The starting design is a helical minibinder of 66 residues, modelled against the uncharacterized protein MJ0241 of Methanocaldococcus jannaschii.

Starting design: MSNDEFFRRIASLSWRQQMAFIGLYAMDSDDKAFHRRAAEEVKRRSALAGEKPPEFLLEFVRVKGQ

Target: MKVVGLTKKIMEHLKEPITIKELAKKLNMHPKNLDVKIRVLRDLGLVETKKGRNGGVRLTKEGLYLLEKGEITLGSLKLQIVAKDRIGLLADITSRISKIGGNITSTVLEREGDEVIIYLVVENVDKDEIKNTLEDVVEKISILW

Here is the predicted structure of the unmutated complex.
Amino acid sequence: MKVVGLTKKIMEHLKEPITIKELAKKLNMHPKNLDVKIRVLRDLGLVETKKGRNGGVRLTKEGLYLLEKGEITLGSLKLQIVAKDRIGLLADITSRISKIGGNITSTVLEREGDEVIIYLVVENVDKDEIKNTLEDVVEKISILW
Amino acid sequence: MSNDEFFRRIASLSWRQQMAFIGLYAMDSDDKAFHRRAAEEVKRRSALAGEKPPEFLLEFVRVKGQ
Repeated sequence: MKVVGLTKKIMEHLKEPITIKELAKKLNMHPKNLDVKIRVLRDLGLVETKKGRNGGVRLTKEGLYLLEKGEITLGSLKLQIVAKDRIGLLADITSRISKIGGNITSTVLEREGDEVIIYLVVENVDKDEIKNTLEDVVEKISILW
Repeated sequence: MSNDEFFRRIASLSWRQQMAFIGLYAMDSDDKAFHRRAAEEVKRRSALAGEKPPEFLLEFVRVKGQ
């Protein structure tokens, strides 16, 4: 999900400090309605208040990252899977994910001794579905993000 | 996307990320059913994570869901 609509517009004006009164004027919004949204953004750690003469409300580091660099596709999981290396391992894992409706968009495989570490990005399934379908085939599943 | 699908899809994220996506989606939505569900999910997911629900987010979705 990307930041879109009015919320994106609000965040784009918060790259540098601005008062709620000034921002409401720029957005043609009632200051009270804007303040409600700013309180939510602050509660989420995306916005902070800067004190002083050049103060106001501005994006935090996390808020700026989400606005400009952070894009998370809803329904995507980034997984680390550890399993014993064997013929057909990757085919078995990918087949099981496909059967539950998962769409694999990235696969990286690394070998360490007699084990394989597989990094997957999978859409359209949640972590419990993945764990249930793979639990008897792999040694460990970790959700990376 | 349905509300059930939304809440299922974000379940893979950390608690903090889940709160962020619930909040961002709620602030741009007029769907009262979403807001009612979000109020329930914010509380439930915060309890499961051992966290206090974000106060202003919870208030926002409760008011919008009335």

The binder's helix 2 lays F21, L24, Y25 and M27 across a largely nonpolar target surface that includes M1, V40, L41, L46 and I72. Helix 1 leans on target L74, while helix 4 covers target V36 and V40 and offers backbone hydrogen bonds to target D43. All structures and binding outcomes here come from computation, and none has been measured. Each variant is made from, and judged against, the best design so far, called the incumbent.

Binder Q17, in helix 2, has no lasting contact with the target. Does Q17R help, hurt or make no difference? It helps predicted binding and becomes the incumbent. The arginine forms a salt bridge with target E62, so its added reach and positive charge probably account for the gain.

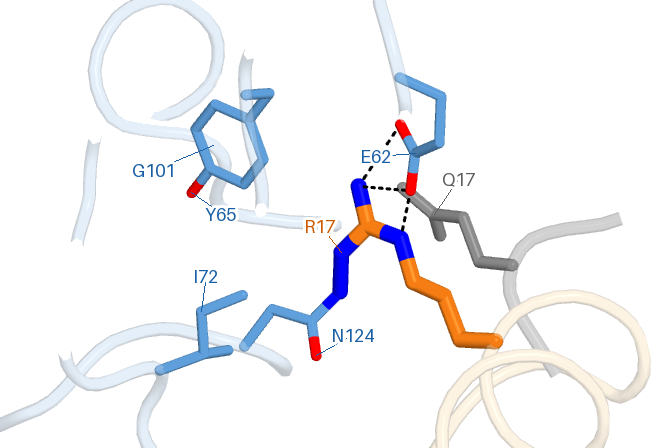
Q17R near target E62, Y65 and N124, with the old side chain in gray, the new one in orange and target residues in blue. These views use one predicted model apiece and draw its polar contacts as dashes; some don't hold up in repeat predictions, and the text doesn't count them.

In helix 2, A20 grazes target L44, L46 and L66, while M27 rests against target K37, V40 and L41. What consequence does A20W+M27T have? Predicted binding becomes slightly stronger, and both edits carry forward. The tryptophan covers target L44, L46 and E62 and hydrogen-bonds to the L44 backbone. The threonine trades contact with target L41 for a hydrogen bond to target T7, and binder R17 loses its salt bridge. Gains may narrowly outweigh losses, but neither edit can be credited alone.

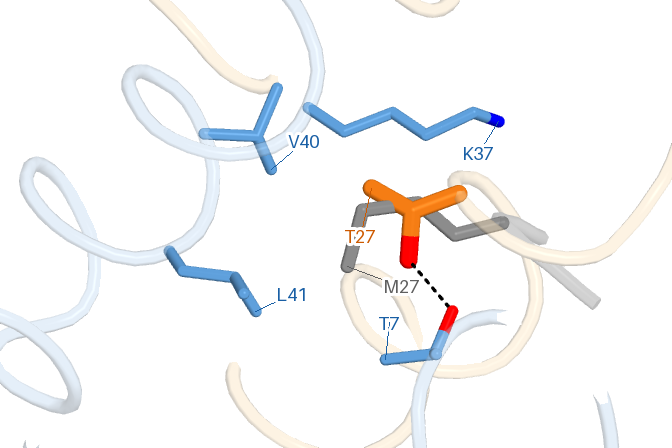
M27T beside target T7, K37, V40 and L41.

Binder W20 and T27 sit as just described, and F56, in helix 4, lies against target R39, V40 and D43. What's the verdict on W20I+T27M+F56H? Favourable: modelled binding improves, making this the incumbent. The isoleucine touches target L44, the restored methionine regains target L41, and the histidine adds a side-chain hydrogen bond to target D43. Binder R16 also engages the target. Any of these could contribute.

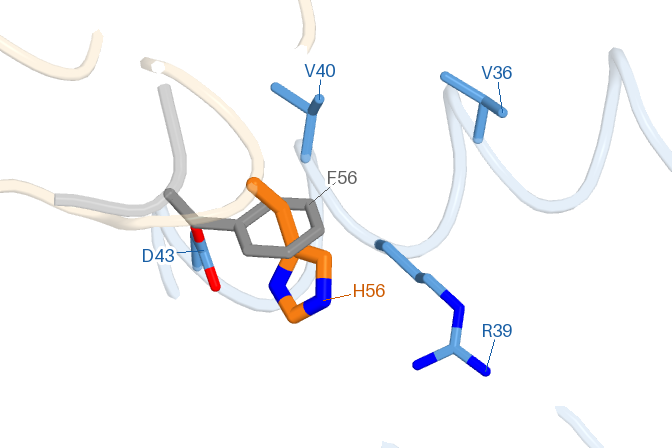
F56H among target V36, R39, V40 and D43.

Binder E55, in helix 4, hydrogen-bonds through its backbone to target D43. Is E55S harmful or helpful to the complex? Neither, by prediction, so the incumbent stays. Serine keeps the bond, as might be expected of a contact made by the main chain.

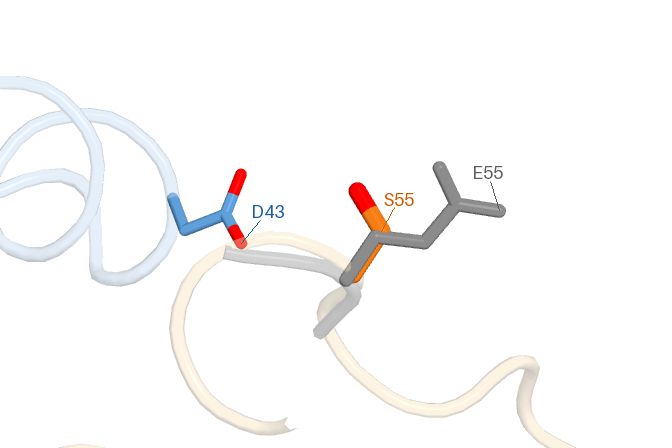
E55S next to target D43.

Binder R16, in helix 2, pairs with target E62 and hydrogen-bonds to the backbone of target L44. How would you rate R16T: helps, hurts or neutral? Neutral in the prediction, and it is not kept. Threonine makes no steady contact, suggesting that the arginine's bonds are dispensable or offset by new ones, such as binder S12 to target G101.

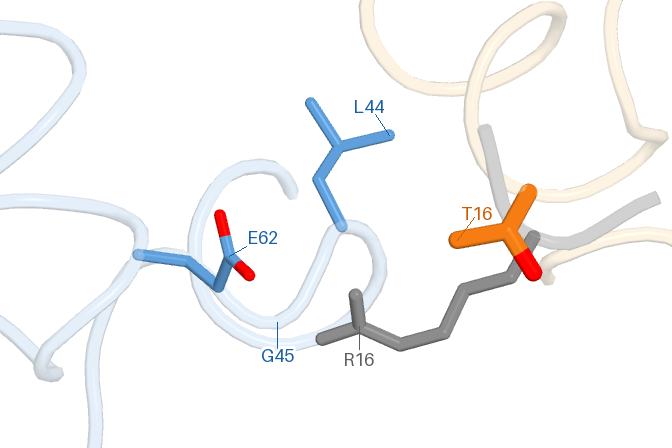
R16T near target L44, G45 and E62.

What consequence does R16K have for binding, given those same arginine contacts? Essentially none is predicted, and arginine stays. Lysine preserves the salt bridge to target E62 but drops the bond to target L44, which again appears to matter little.

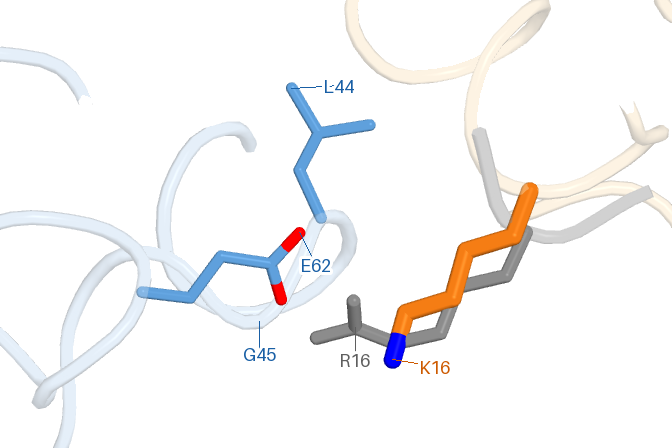
R16K near target L44, G45 and E62.

Binder D28, in helix 2, hydrogen-bonds to both the backbone and side chain of target T7. What's the verdict on D28Q? Favourable: computed binding improves, and the edit joins the incumbent. Glutamine bonds to the backbone of target K2 and V4 while nestling against V3 and T7. Its longer, neutral side chain can both donate and accept hydrogen bonds, which probably suits this stretch of target backbone.

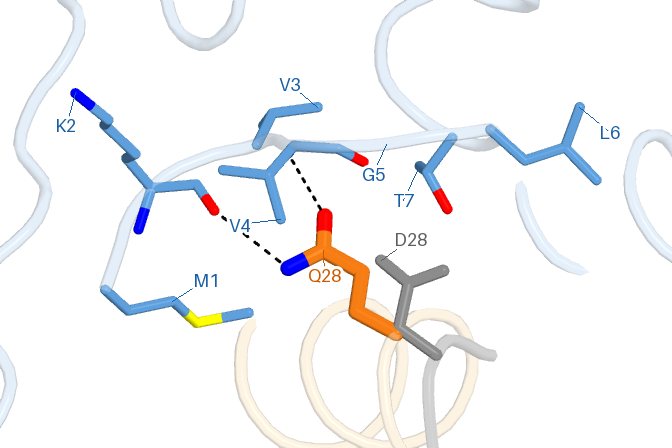
D28Q alongside target K2, V3, V4 and T7.

Binder F21, in helix 2, contacts target I72 and L74, while binder H56 touches target R39 and bonds to D43. Is F21V+H56F harmful or helpful? Neither; it is predicted to be roughly neutral and is set aside. Valine retains only target I72. Phenylalanine stays against target R39 and D43, keeping the backbone bond but losing the side-chain one. Unless the changes compensate, histidine's extra bond seems to add little.

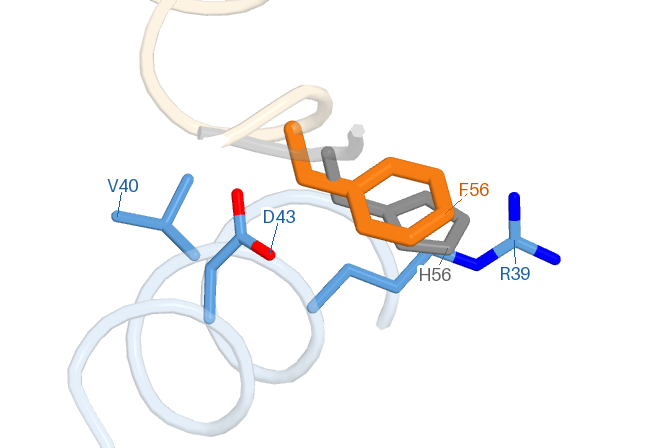
H56F beside target R39, V40 and D43.

Binder M19, in helix 2, only brushes target L44. Does M19F help, hurt or leave binding alone? It hurts predicted binding, so methionine stays. Phenylalanine makes the same glancing contact, which does not explain the decline. The cost may be indirect, since binder F6 parts from target L74 and binder Q28 from target T7.

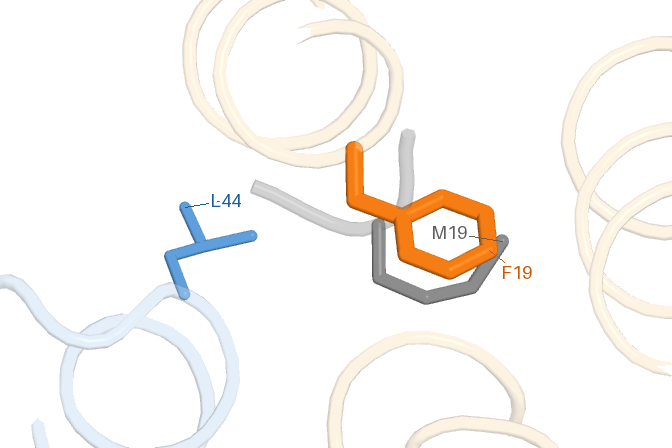
M19F near target L44.

Binder R9, in helix 1, skims target L74, G75, S76 and N124. Binder I20 now touches target L46, and binder Q28 holds the backbone of target K2 and V4. What consequence does R9L+I20L+Q28F have? Predicted binding becomes far weaker, and the variant is dropped. Binder L9 meets target L74, G75 and W145, and binder L20 keeps target L46. The phenylalanine touches target T7 but cannot make glutamine's hydrogen bonds, a plausible cause that this variant does not isolate.

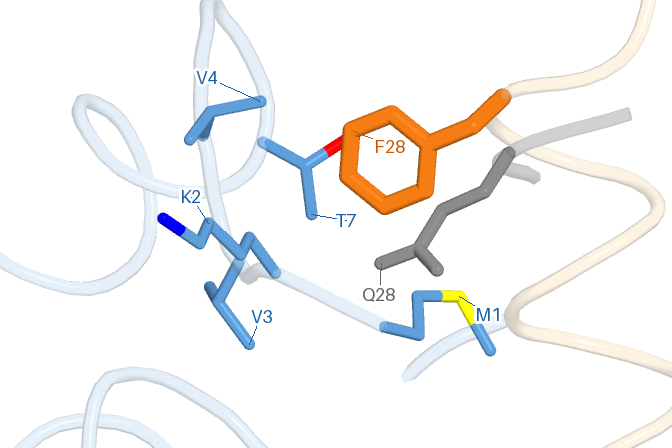
Q28F alongside target K2, V3, V4 and T7.

In the incumbent, binder R16 retains its salt bridge with target E62. What's the verdict on R16S? Neutral, with modelled binding about the same and the incumbent unchanged. Serine has no stable partner, further suggesting that the bridge is optional.

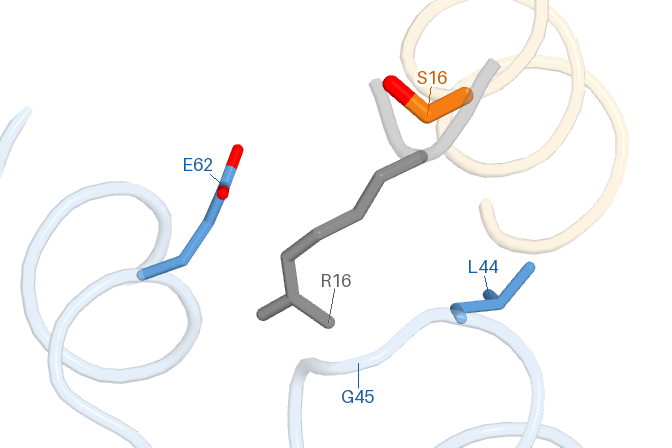
R16S near target L44, G45 and E62.

Binder Y25, in helix 2, rests on target M1. Is Y25K harmful or helpful? Neither, according to the prediction, and tyrosine stays. Lysine touches the same methionine, its long hydrocarbon stem perhaps standing in for the ring.

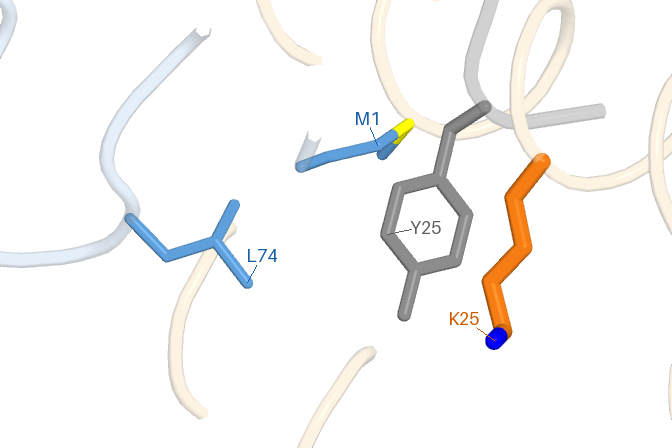
Y25K beside target M1 and L74.

In a binder loop, S12 bonds to the backbone of target G101 and L13 touches target N124, while I20 in helix 2 meets target L46. How does S12Q+L13Y+I20V rate: helps, hurts or neutral? It is computed to be neutral and is not kept. Both new loop residues only graze the target, and valine contacts target L44 and L74. The loop's particular contacts appear replaceable.

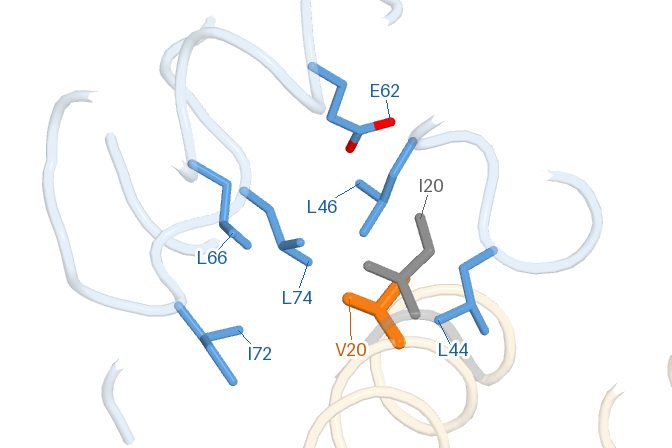
I20V among target L44, L46, I72 and L74.

Binder F21 lies against target I72 and L74. What consequence does F21V have on its own? None of note for predicted binding, so phenylalanine remains. Valine scarcely reaches those residues, but binder I10 gains packing and a backbone hydrogen bond with target L74, which may compensate.

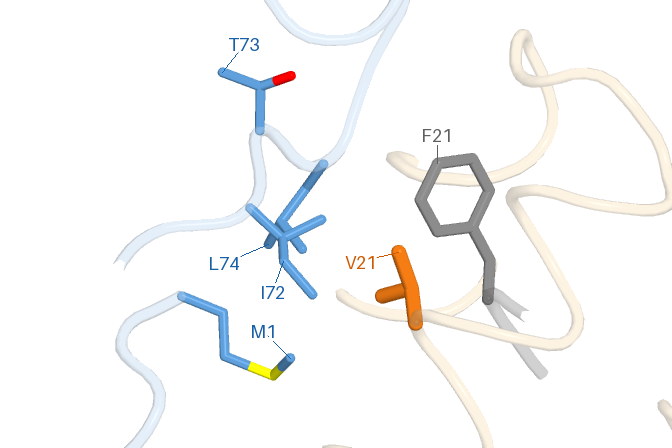
F21V near target M1, I72, T73 and L74.

Binder R9 skims the target loop around L74, S12 bonds to target G101, and Q28 bonds to target K2 and V4. What's the verdict on R9E+S12N+Q28D? Unfavourable, with weaker predicted binding, and the incumbent stands. The binder shifts position, and its residues 9 and 12 have no steady contact. Aspartate touches target V4 and bonds to T7 but lacks glutamine's backbone bonds. That fits the earlier preference for glutamine, though the other edits may share the blame.

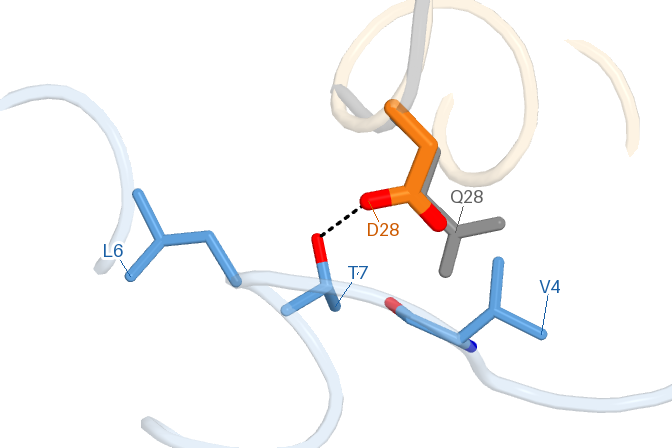
Q28D near target V4, L6 and T7, with the old binder overlaid on the new pose.

Binder E55 still bonds to target D43 through its main chain. Does E55H help, hurt or make no difference? It makes little predicted difference and is not adopted. As with serine, the bond survives, apparently indifferent to the side chain.

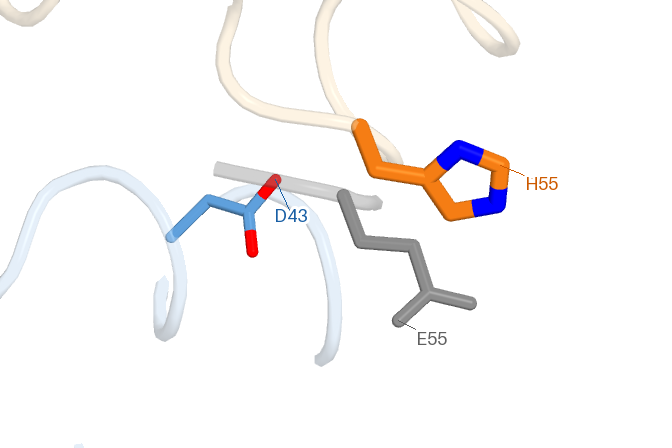
E55H next to target D43.

Binder R17 now forms a salt bridge with target D126, Q28 holds the backbone of target K2 and V4, and H56 meets target R39 and D43. What consequence does R17K+Q28Y+H56K have? Modelled binding becomes far weaker, and the edits are discarded. Binder K17 pairs with target D126 and D128, but the tyrosine merely touches target V4, and binder K56 puts a positive charge beside target R39. Lost hydrogen bonds and repulsion are both plausible causes and cannot be separated here.

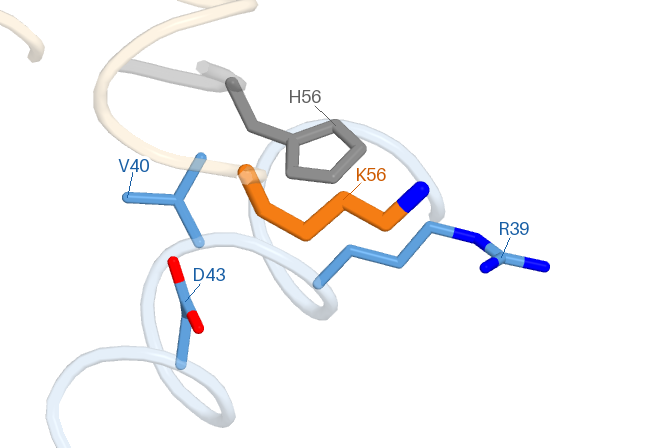
H56K beside target R39, V40 and D43.

The best design overall carries Q17R+A20I+D28Q+F56H. Its predicted binding is far better than that of the start, and its interface is modelled with confidence.

Best design: MSNDEFFRRIASLSWRRQMIFIGLYAMQSDDKAFHRRAAEEVKRRSALAGEKPPEHLLEFVRVKGQ

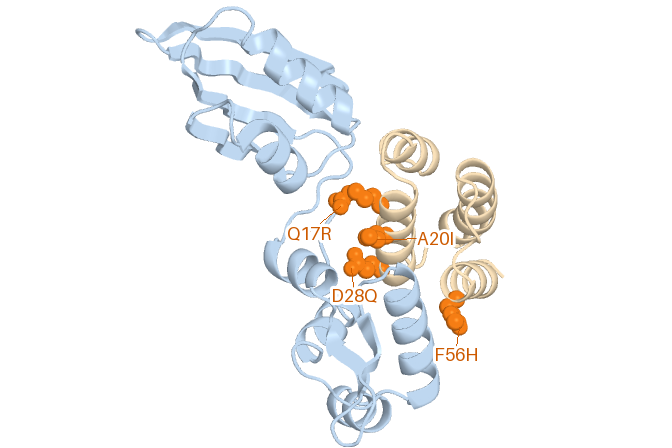
The whole final complex, with the target in pale blue, the binder in pale orange and side chains that differ from the start as orange spheres.

Against this target, the predictions most clearly favour glutamine at binder position 28, bonding to the backbone of target K2 and V4, and arginine at 17, within reach of target E62 or D126. Each helped as a single edit. The favoured models also place nonpolar side chains at binder 20, 24, 27 and 60, over target L46, M1, L41, V40 and V36, although 24 and 60 were never varied. The backbone of binder 55 to 57 holds target D43, with histidine or phenylalanine apparently acceptable at 56. Binder positions 16, 21, 25 and 55 tolerate the replacements tried.

The predictions argue against phenylalanine at binder 19 and aspartate at 28. Less certainly, because the edits came in groups, they also disfavour an aromatic ring at 28 and a positive charge at 56 next to target R39.